The target is small ribosomal subunit protein bS20 from Mycoplasmopsis synoviae: MANIKSKIKNISRIETARVKNAAIKSRVKKAIRKAREAILENSPKAQELVNKAHHEIGKAVSKGVMHLNKGARKSSRLDLFYNKTKTQ

The starting binder is a nanobody: QVQLQESGGGLVQPGGSLRLSCAASGTISSNSYMGWYRQAPGKERELVASILSSGTANYAESVEGRFTISRDNVKNTLYLQMNSLKPEDTAMYYCRDMFGSSWGQGTQVTVSS

A model of the two together, with the target as the first chain:
Amino acid sequence: MANIKSKIKNISRIETARVKNAAIKSRVKKAIRKAREAILENSPKAQELVNKAHHEIGKAVSKGVMHLNKGARKSSRLDLFYNKTKTQ
Amino acid sequence: QVQLQESGGGLVQPGGSLRLSCAASGTISSNSYMGWYRQAPGKERELVASILSSGTANYAESVEGRFTISRDNVKNTLYLQMNSLKPEDTAMYYCRDMFGSSWGQGTQVTVSS
């Protein structure tokens, strides 16, 4: 019976980590989407939302949820998208 | 809590060259992502170039082939070599730790004949 309780605790620990990592990924995806929408709408909040997206990407990289190269690509692509769109 | 200080700006003629430096105080992570932005009068800041600690770099289309970003991880220094400068490159140039919130104070680059 002790092995069953230890296995249940290990499963709970794994599930907690998976939920936290998914939440971090979801925050990044949402932040990028909101920034891109604001850019396309010429919203005065566009720069604020771009900064928030960079911050969320940085948190995901720092916590090991997202690889550095992936985070860097997402950040640079967002900024370059903003550059091209606001040149009008 | 990284503090950034740019230097190397100035007045140059079209076709000239400048090398910008960004000194970072404090500890920079080996996984840091650094970049240069610029802001021309009446415009918003735009990304010019970015670089990973590995040396992998990305450039804005308008500067690719003319500008080279580099970093010295031992000296905690970021560089931007700007060649074949054009009047449209006139702007305040800013260094940034892109995953953090740290910006430098800027260095002015003016290209005029």
């Amino acid at each position: 019976m002790a092995n069953i309780k230890s296995k249940i605790k290990n499963i709970s620990r794994i599930e907690t980590a998976r939920v936290k990592n998914a939440a971090i990924k979801s925050r990044v995806k949402k932040a990028i989407r909101k920034a891109r929408e604001a850019i396309l709408e010429n919203s005065p909040k566009a720069q604020e939302l771009v900064n928030k997206a960079h911050h969320e990407i940085g948190k995901a990289v720092s916590k090991g949820v997202m690889h550095l190269n992936k985070g860097a690509r997402k950040s640079s692509r967002l900024d370059l998208f903003y550059n091209k769109t606001k040149t009008q | 809590q990284v503090q950034l200080q740019e230097s190397g700006g100035g007045l140059v003629q079209p076709g000239g060259s400048l090398r910008l430096s960004c000194a970072a105080s404090g500890t920079i992570s080996s996984n840091s992502y650094m970049g240069w932005y610029r802001q021309a009068p009446g415009k918003e800041r735009e990304l010019v170039a970015s670089i990973l600690s590995s040396g992998t770099a990305n450039y804005a289309e308008s500067v690719e082939g003319r500008f080279t970003i580099s970093r010295d991880n031992v000296k905690n220094t970021l560089y931007l070599q700007m060649n074949s400068l054009k009047p449209e490159d006139t702007a305040m140039y800013y260094c940034r730790d892109m995953f953090g919130s740290s910006w430098g104070q800027g260095t002015q680059v003016t290209v005029s004949s």

The site is mostly helical. Binder F99, in CDR3, rests against target I57, G58, L68, G71 and A72, CDR1 and CDR2 touch nearby, and framework L47 meets target D79. Numbering is sequential along each chain, and swaps are always in the binder. All structures and outcomes here are computed, and none is measured in a laboratory.

Problem 1. Binder N31, in CDR1, touches target L68. What does N31->W do?

Solution. Predicted affinity is about the same, so the starting design remains the current lead. The tryptophan finds no steady partner, while binder S32 takes over the contact with target L68.

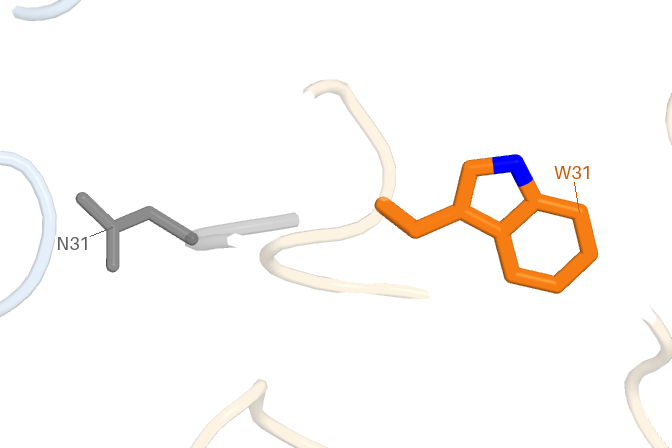
N31->W, with the old side chain gray and the new one orange; target residues, blue in close-ups, are too distant to appear here. These views use one predicted model apiece and draw its polar contacts as dashes; the text goes by what most predictions agree on, which may be fewer bonds.

Problem 2. Binder L52, in CDR2, lies against target A72. How does L52->F fare?

Solution. The swap is computed to be neutral and is dropped. Phenylalanine touches target G71 and A72, and binder F99 gains a backbone hydrogen bond to target H55. Contacts lost elsewhere, with target L68 and G71, may offset this.

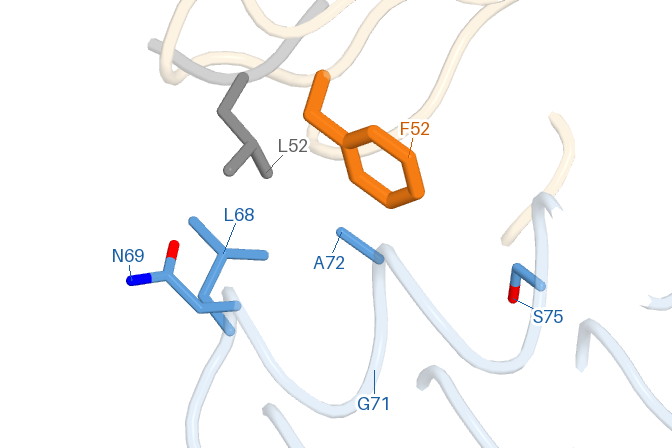
L52->F beside target L68, N69, G71, A72 and S75.

Problem 3. Binder S50, in CDR2, has no consistent target contact. What follows from S50->T?

Solution. Predicted affinity is lower, and the binder cannot be placed reliably. Threonine's extra methyl group may be hard to accommodate.

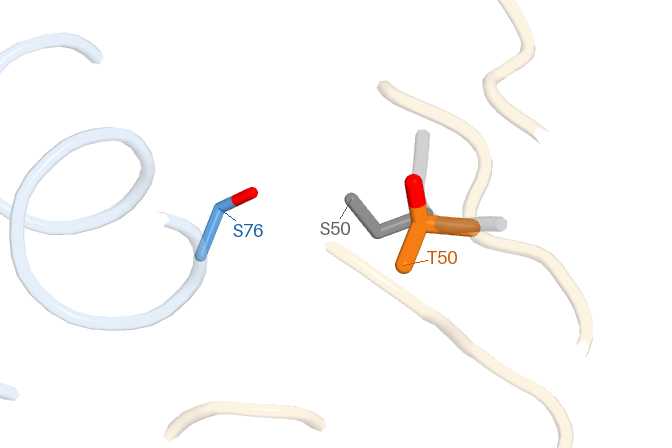
S50->T near target S76.

Problem 4. Binder N58, in CDR2, grazes target S76. What does N58->L change?

Solution. Expected affinity hardly moves, and N58 stays. Leucine reaches target D79 and L80, while binder N31 loses target L68. New contacts need not bring a net gain.

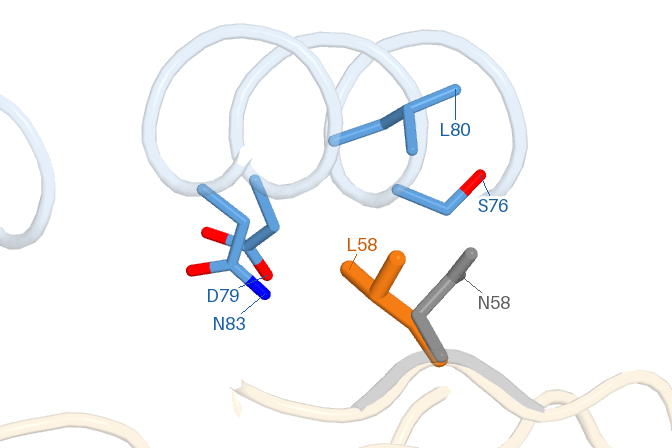
N58->L with target S76, D79, L80 and N83.

Problem 5. Binder Y33, in CDR1, rests on target S75 and S76, and binder M98, in CDR3, brushes target H54 and D79. What about Y33->F with M98->F?

Solution. The pair is expected to reduce affinity and gives no dependable binding arrangement. Neither swap can be blamed alone.

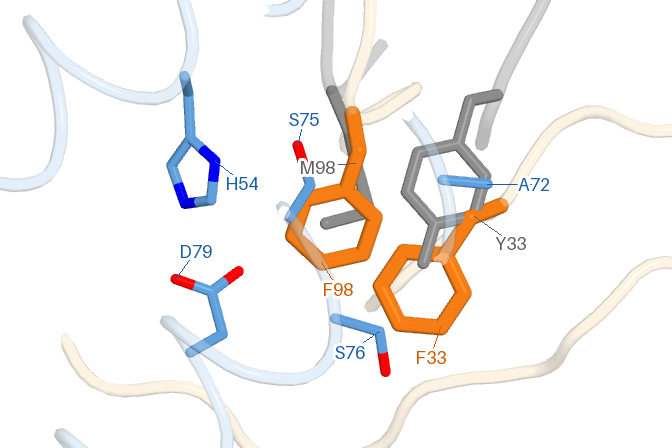
Y33->F and M98->F among target H54, A72, S75, S76 and D79.

Problem 6. Binder Y33 touches target S75 and S76, while binder S53, in CDR2, lacks a steady partner. How do Y33->L and S53->M fare together?

Solution. The modelled interface improves, and this becomes the current lead. L33 sits against target A72, and M53 makes no lasting contact. Binder S50 now hydrogen-bonds to target S76, binder L52 reaches target N69 and binder N58 settles on target S76, though binder F99 loses target L68. The smaller leucine may let CDR2 approach, but this round cannot separate the swaps.

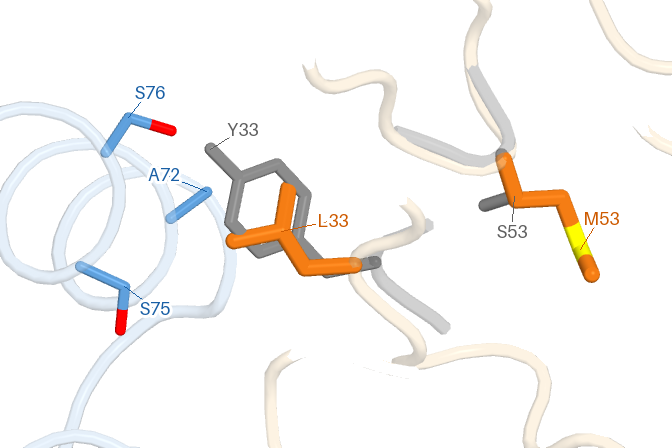
Y33->L and S53->M with target A72, S75 and S76.

Problem 7. Binder S50 hydrogen-bonds to target S76. What does S50->Y do?

Solution. This variant is expected to be a weaker binder. It docks differently, with the tyrosine against target L68, G71 and A72, probably because the ring does not fit the earlier arrangement.

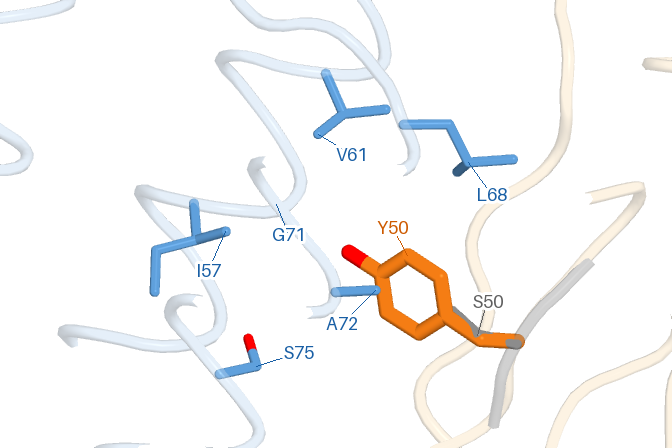
S50->Y with target I57, V61, L68, G71, A72 and S75.

Problem 8. Starting again from binder S50 and its bond to target S76, what comes of S50->L?

Solution. Predicted affinity is far lower, with no trustworthy placement. Leucine cannot make that hydrogen bond. Since threonine and tyrosine carry hydroxyls and also lose, small size seems to matter too.

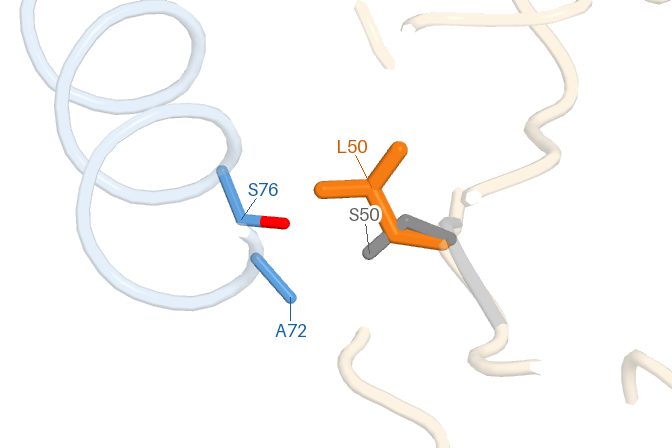
S50->L beside target A72 and S76.

Problem 9. Binder L33 contacts target A72. How does L33->N compare?

Solution. The modelled interface deteriorates sharply, leaving the binder's position uncertain. Asparagine is near leucine in size, but its polar amide is presumably a poor partner for alanine's methyl group.

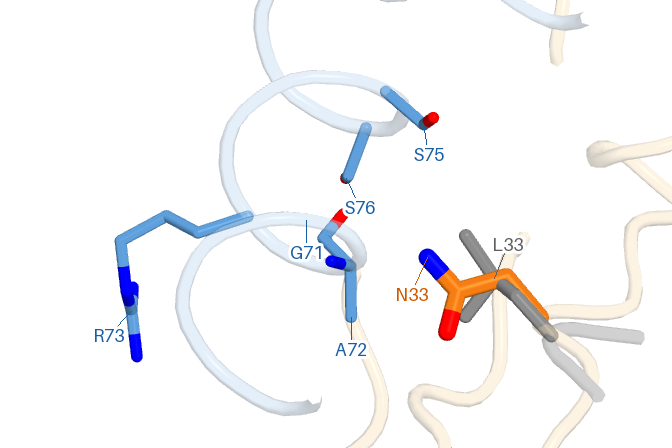
L33->N near target G71, A72, R73, S75 and S76.

Problem 10. In the current lead, binder N58 touches target S76 and binder M98 touches target S75. What do N58->L and M98->G do together?

Solution. They are computed to be strongly unfavorable, and no reliable complex emerges. Glycine removes a side chain and may loosen CDR3. However, N58->L is known to be neutral only in the starting design, so either swap could contribute.

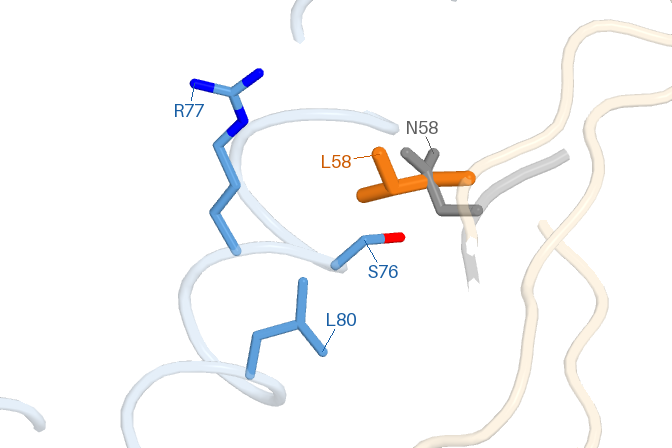
N58->L alongside target S76, R77 and L80.

Problem 11. Binder N31 lies against target V61 and L68. What is the effect of N31->D?

Solution. It is expected to reduce affinity greatly, and the docking becomes uncertain. The shape changes little, so the likely cost is a negative charge beside hydrophobic side chains.

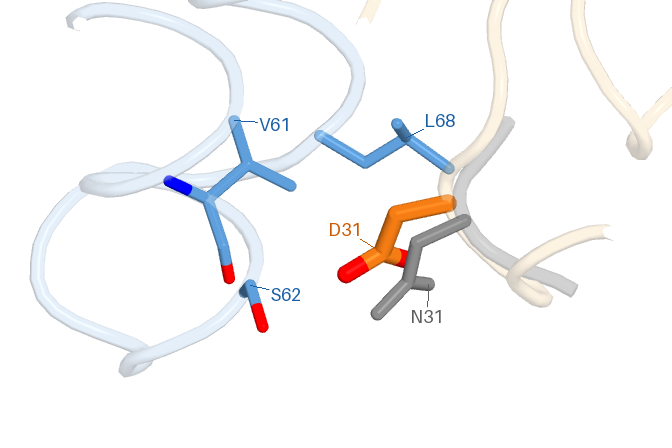
N31->D near target V61, S62 and L68.

Problem 12. Binder N58 rests on target S76. How does N58->E fare?

Solution. Predicted affinity is higher, and E58 joins the current lead. Glutamate keeps the contact and adds a salt bridge to target R77, which plausibly outweighs binder M98 parting from target S75.

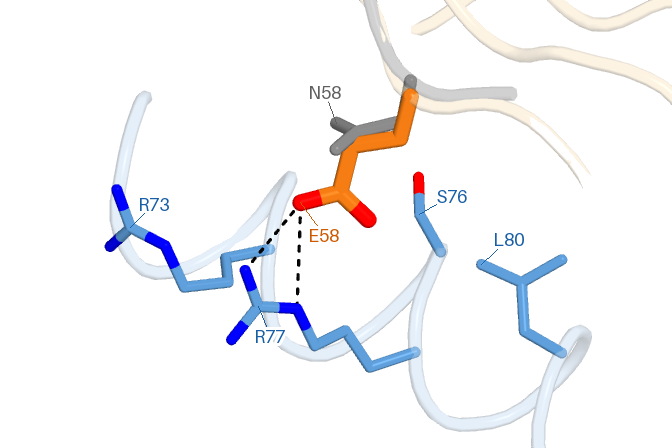
N58->E with target R73, S76, R77 and L80.

Problem 13. Binder E58 touches target S76 and pairs with target R77. What does E58->D do?

Solution. The swap is computed to be unfavorable. Aspartate keeps both interactions, so the contacts do not explain the loss; its shorter reach may give poorer geometry.

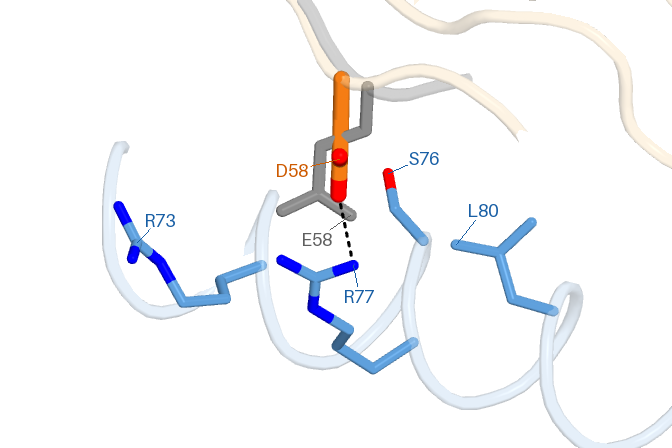
E58->D with target R73, S76, R77 and L80.

Problem 14. Binder L52 meets target L68, N69 and A72. What follows from L52->I?

Solution. The variant is expected to be a much stronger binder and becomes the current lead. Isoleucine keeps target L68 and N69 but gives up A72, so contacts alone do not account for the gain. Branching nearer the backbone may fit better or steady the loop.

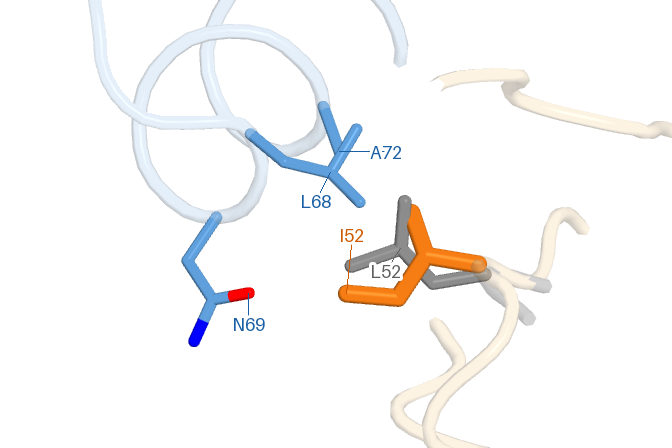
L52->I beside target L68, N69 and A72.

Problem 15. Binder L33 sits on target A72. What happens with L33->Y?

Solution. Restoring the original tyrosine makes predicted affinity far lower, and no clear binding mode remains. With binder M53 still present, this round shows that leucine itself matters in the current lead, perhaps because a ring crowds the target helix.

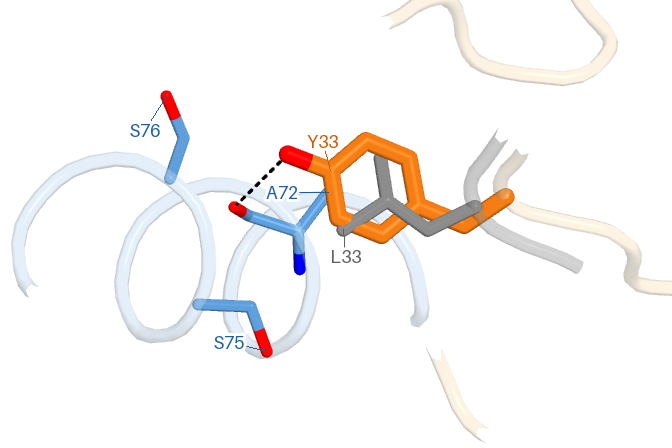
L33->Y near target A72, S75 and S76.

Problem 16. Binder E58 contacts target S76 and R77, while binder S101, in CDR3, has no stable contact. What about E58->Y with S101->G?

Solution. Together they are expected to enhance affinity, and both enter the current lead. Tyrosine trades the salt bridge for packing along target A72, R73 and S76, and G101 has no steady partner. Broader packing is a plausible cause, though glycine could act through loop shape.

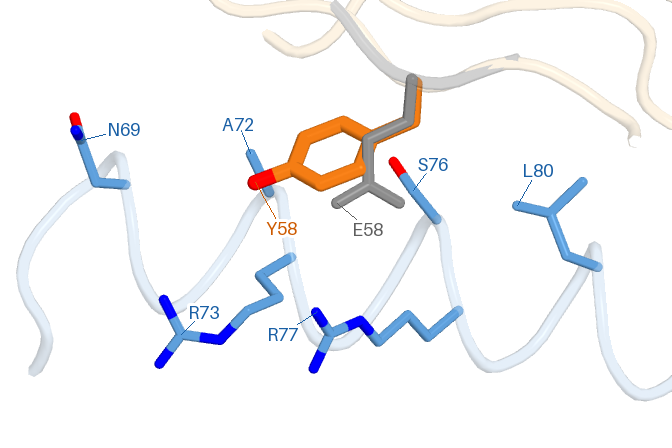
E58->Y among target N69, A72, R73, S76, R77 and L80.

Problem 17. Binder L33 still touches target A72. How does L33->G fare?

Solution. The modelled interface deteriorates severely, with no dependable placement. Removing the side chain probably leaves a gap over the alanine and makes CDR1 more flexible.

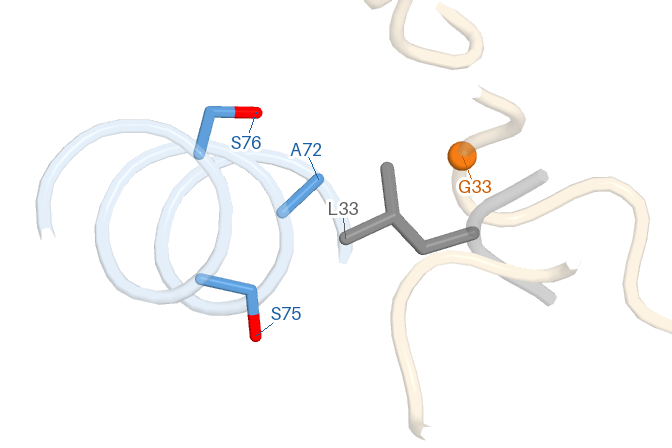
L33->G near target A72, S75 and S76.

Problem 18. Binder Y58 covers target A72, R73 and S76, and its neighbor Y59 skims target L80. What do Y58->H and Y59->N do?

Solution. A far weaker binder is expected, and its orientation is unresolved. Both swaps shrink aromatic surface, which may cost packing, but their shares are unknown.

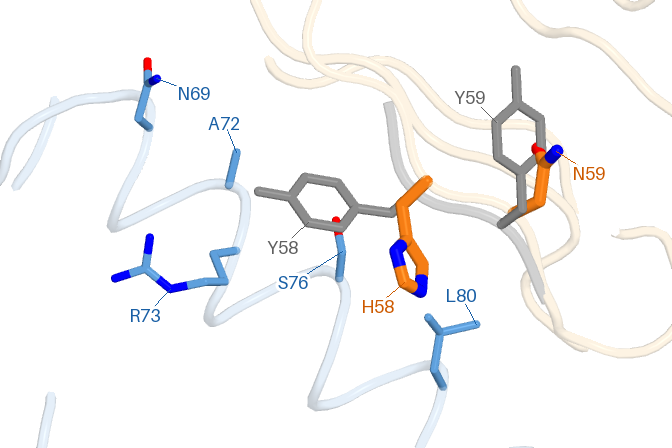
Y58->H and Y59->N with target N69, A72, R73, S76 and L80.

Problem 19. Binder N31 touches target V61, and binder R96, in CDR3, hydrogen-bonds to target N51. What comes of N31->Y with R96->Q?

Solution. The pair is computed to be highly unfavorable and yields no convincing complex. Glutamine may fall short of target N51, or tyrosine may crowd target V61; this round cannot tell which.

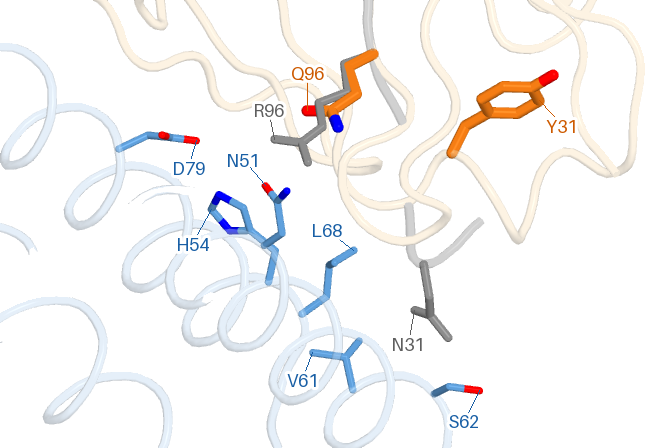
N31->Y and R96->Q with target N51, H54, V61, S62, L68 and D79.

The best design overall comes from round 16 and carries Y33->L, L52->I, S53->M, N58->Y and S101->G. Its predicted affinity is far higher than at the start, and its interface is modelled with confidence.

Its sequence is: QVQLQESGGGLVQPGGSLRLSCAASGTISSNSLMGWYRQAPGKERELVASIIMSGTAYYAESVEGRFTISRDNVKNTLYLQMNSLKPEDTAMYYCRDMFGGSWGQGTQVTVSS

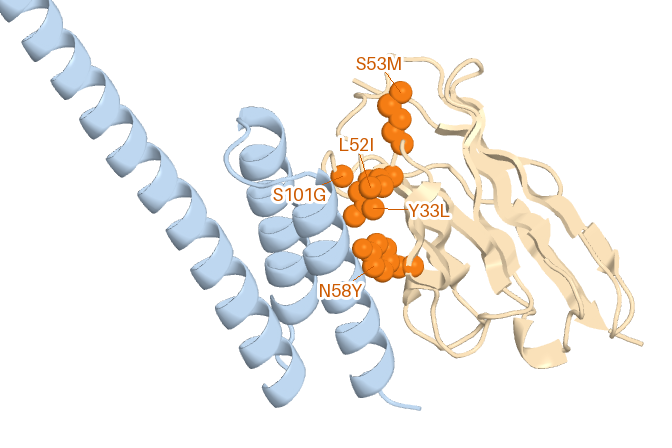
The whole final complex, with the target pale blue, the binder pale orange and the side chains that differ from the start as orange spheres.

The predictions favor a close fit to the target's helical surface from L68 to S76. On the binder, that means a medium-sized aliphatic leucine at 33 over target A72, a small serine at 50 bonding to target S76, and isoleucine at 52 against target L68 and N69. Binder position 58 does well with glutamate pairing with target R77, and better with tyrosine when G101 accompanies it. Neither G101 nor M53 has a demonstrated benefit of its own.

Around this core, the favored model keeps binder F99 on target I57, G58, V61 and G71, uncharged binder N31 by target V61, and binder R96 bonded to target N51. The framework also takes part, though no swap tests it: binder Y37 and L47 engage target D79, binder E44 and R45 meet target K86, and binder E61 forms a salt bridge with target K84.

In the binder, the predictions argue against enlarging S50, placing tyrosine, asparagine or glycine at 33, and using aspartate at 31 or in place of E58. Changes to Y59, R96 and M98 also call for caution, although each is tested only alongside another swap.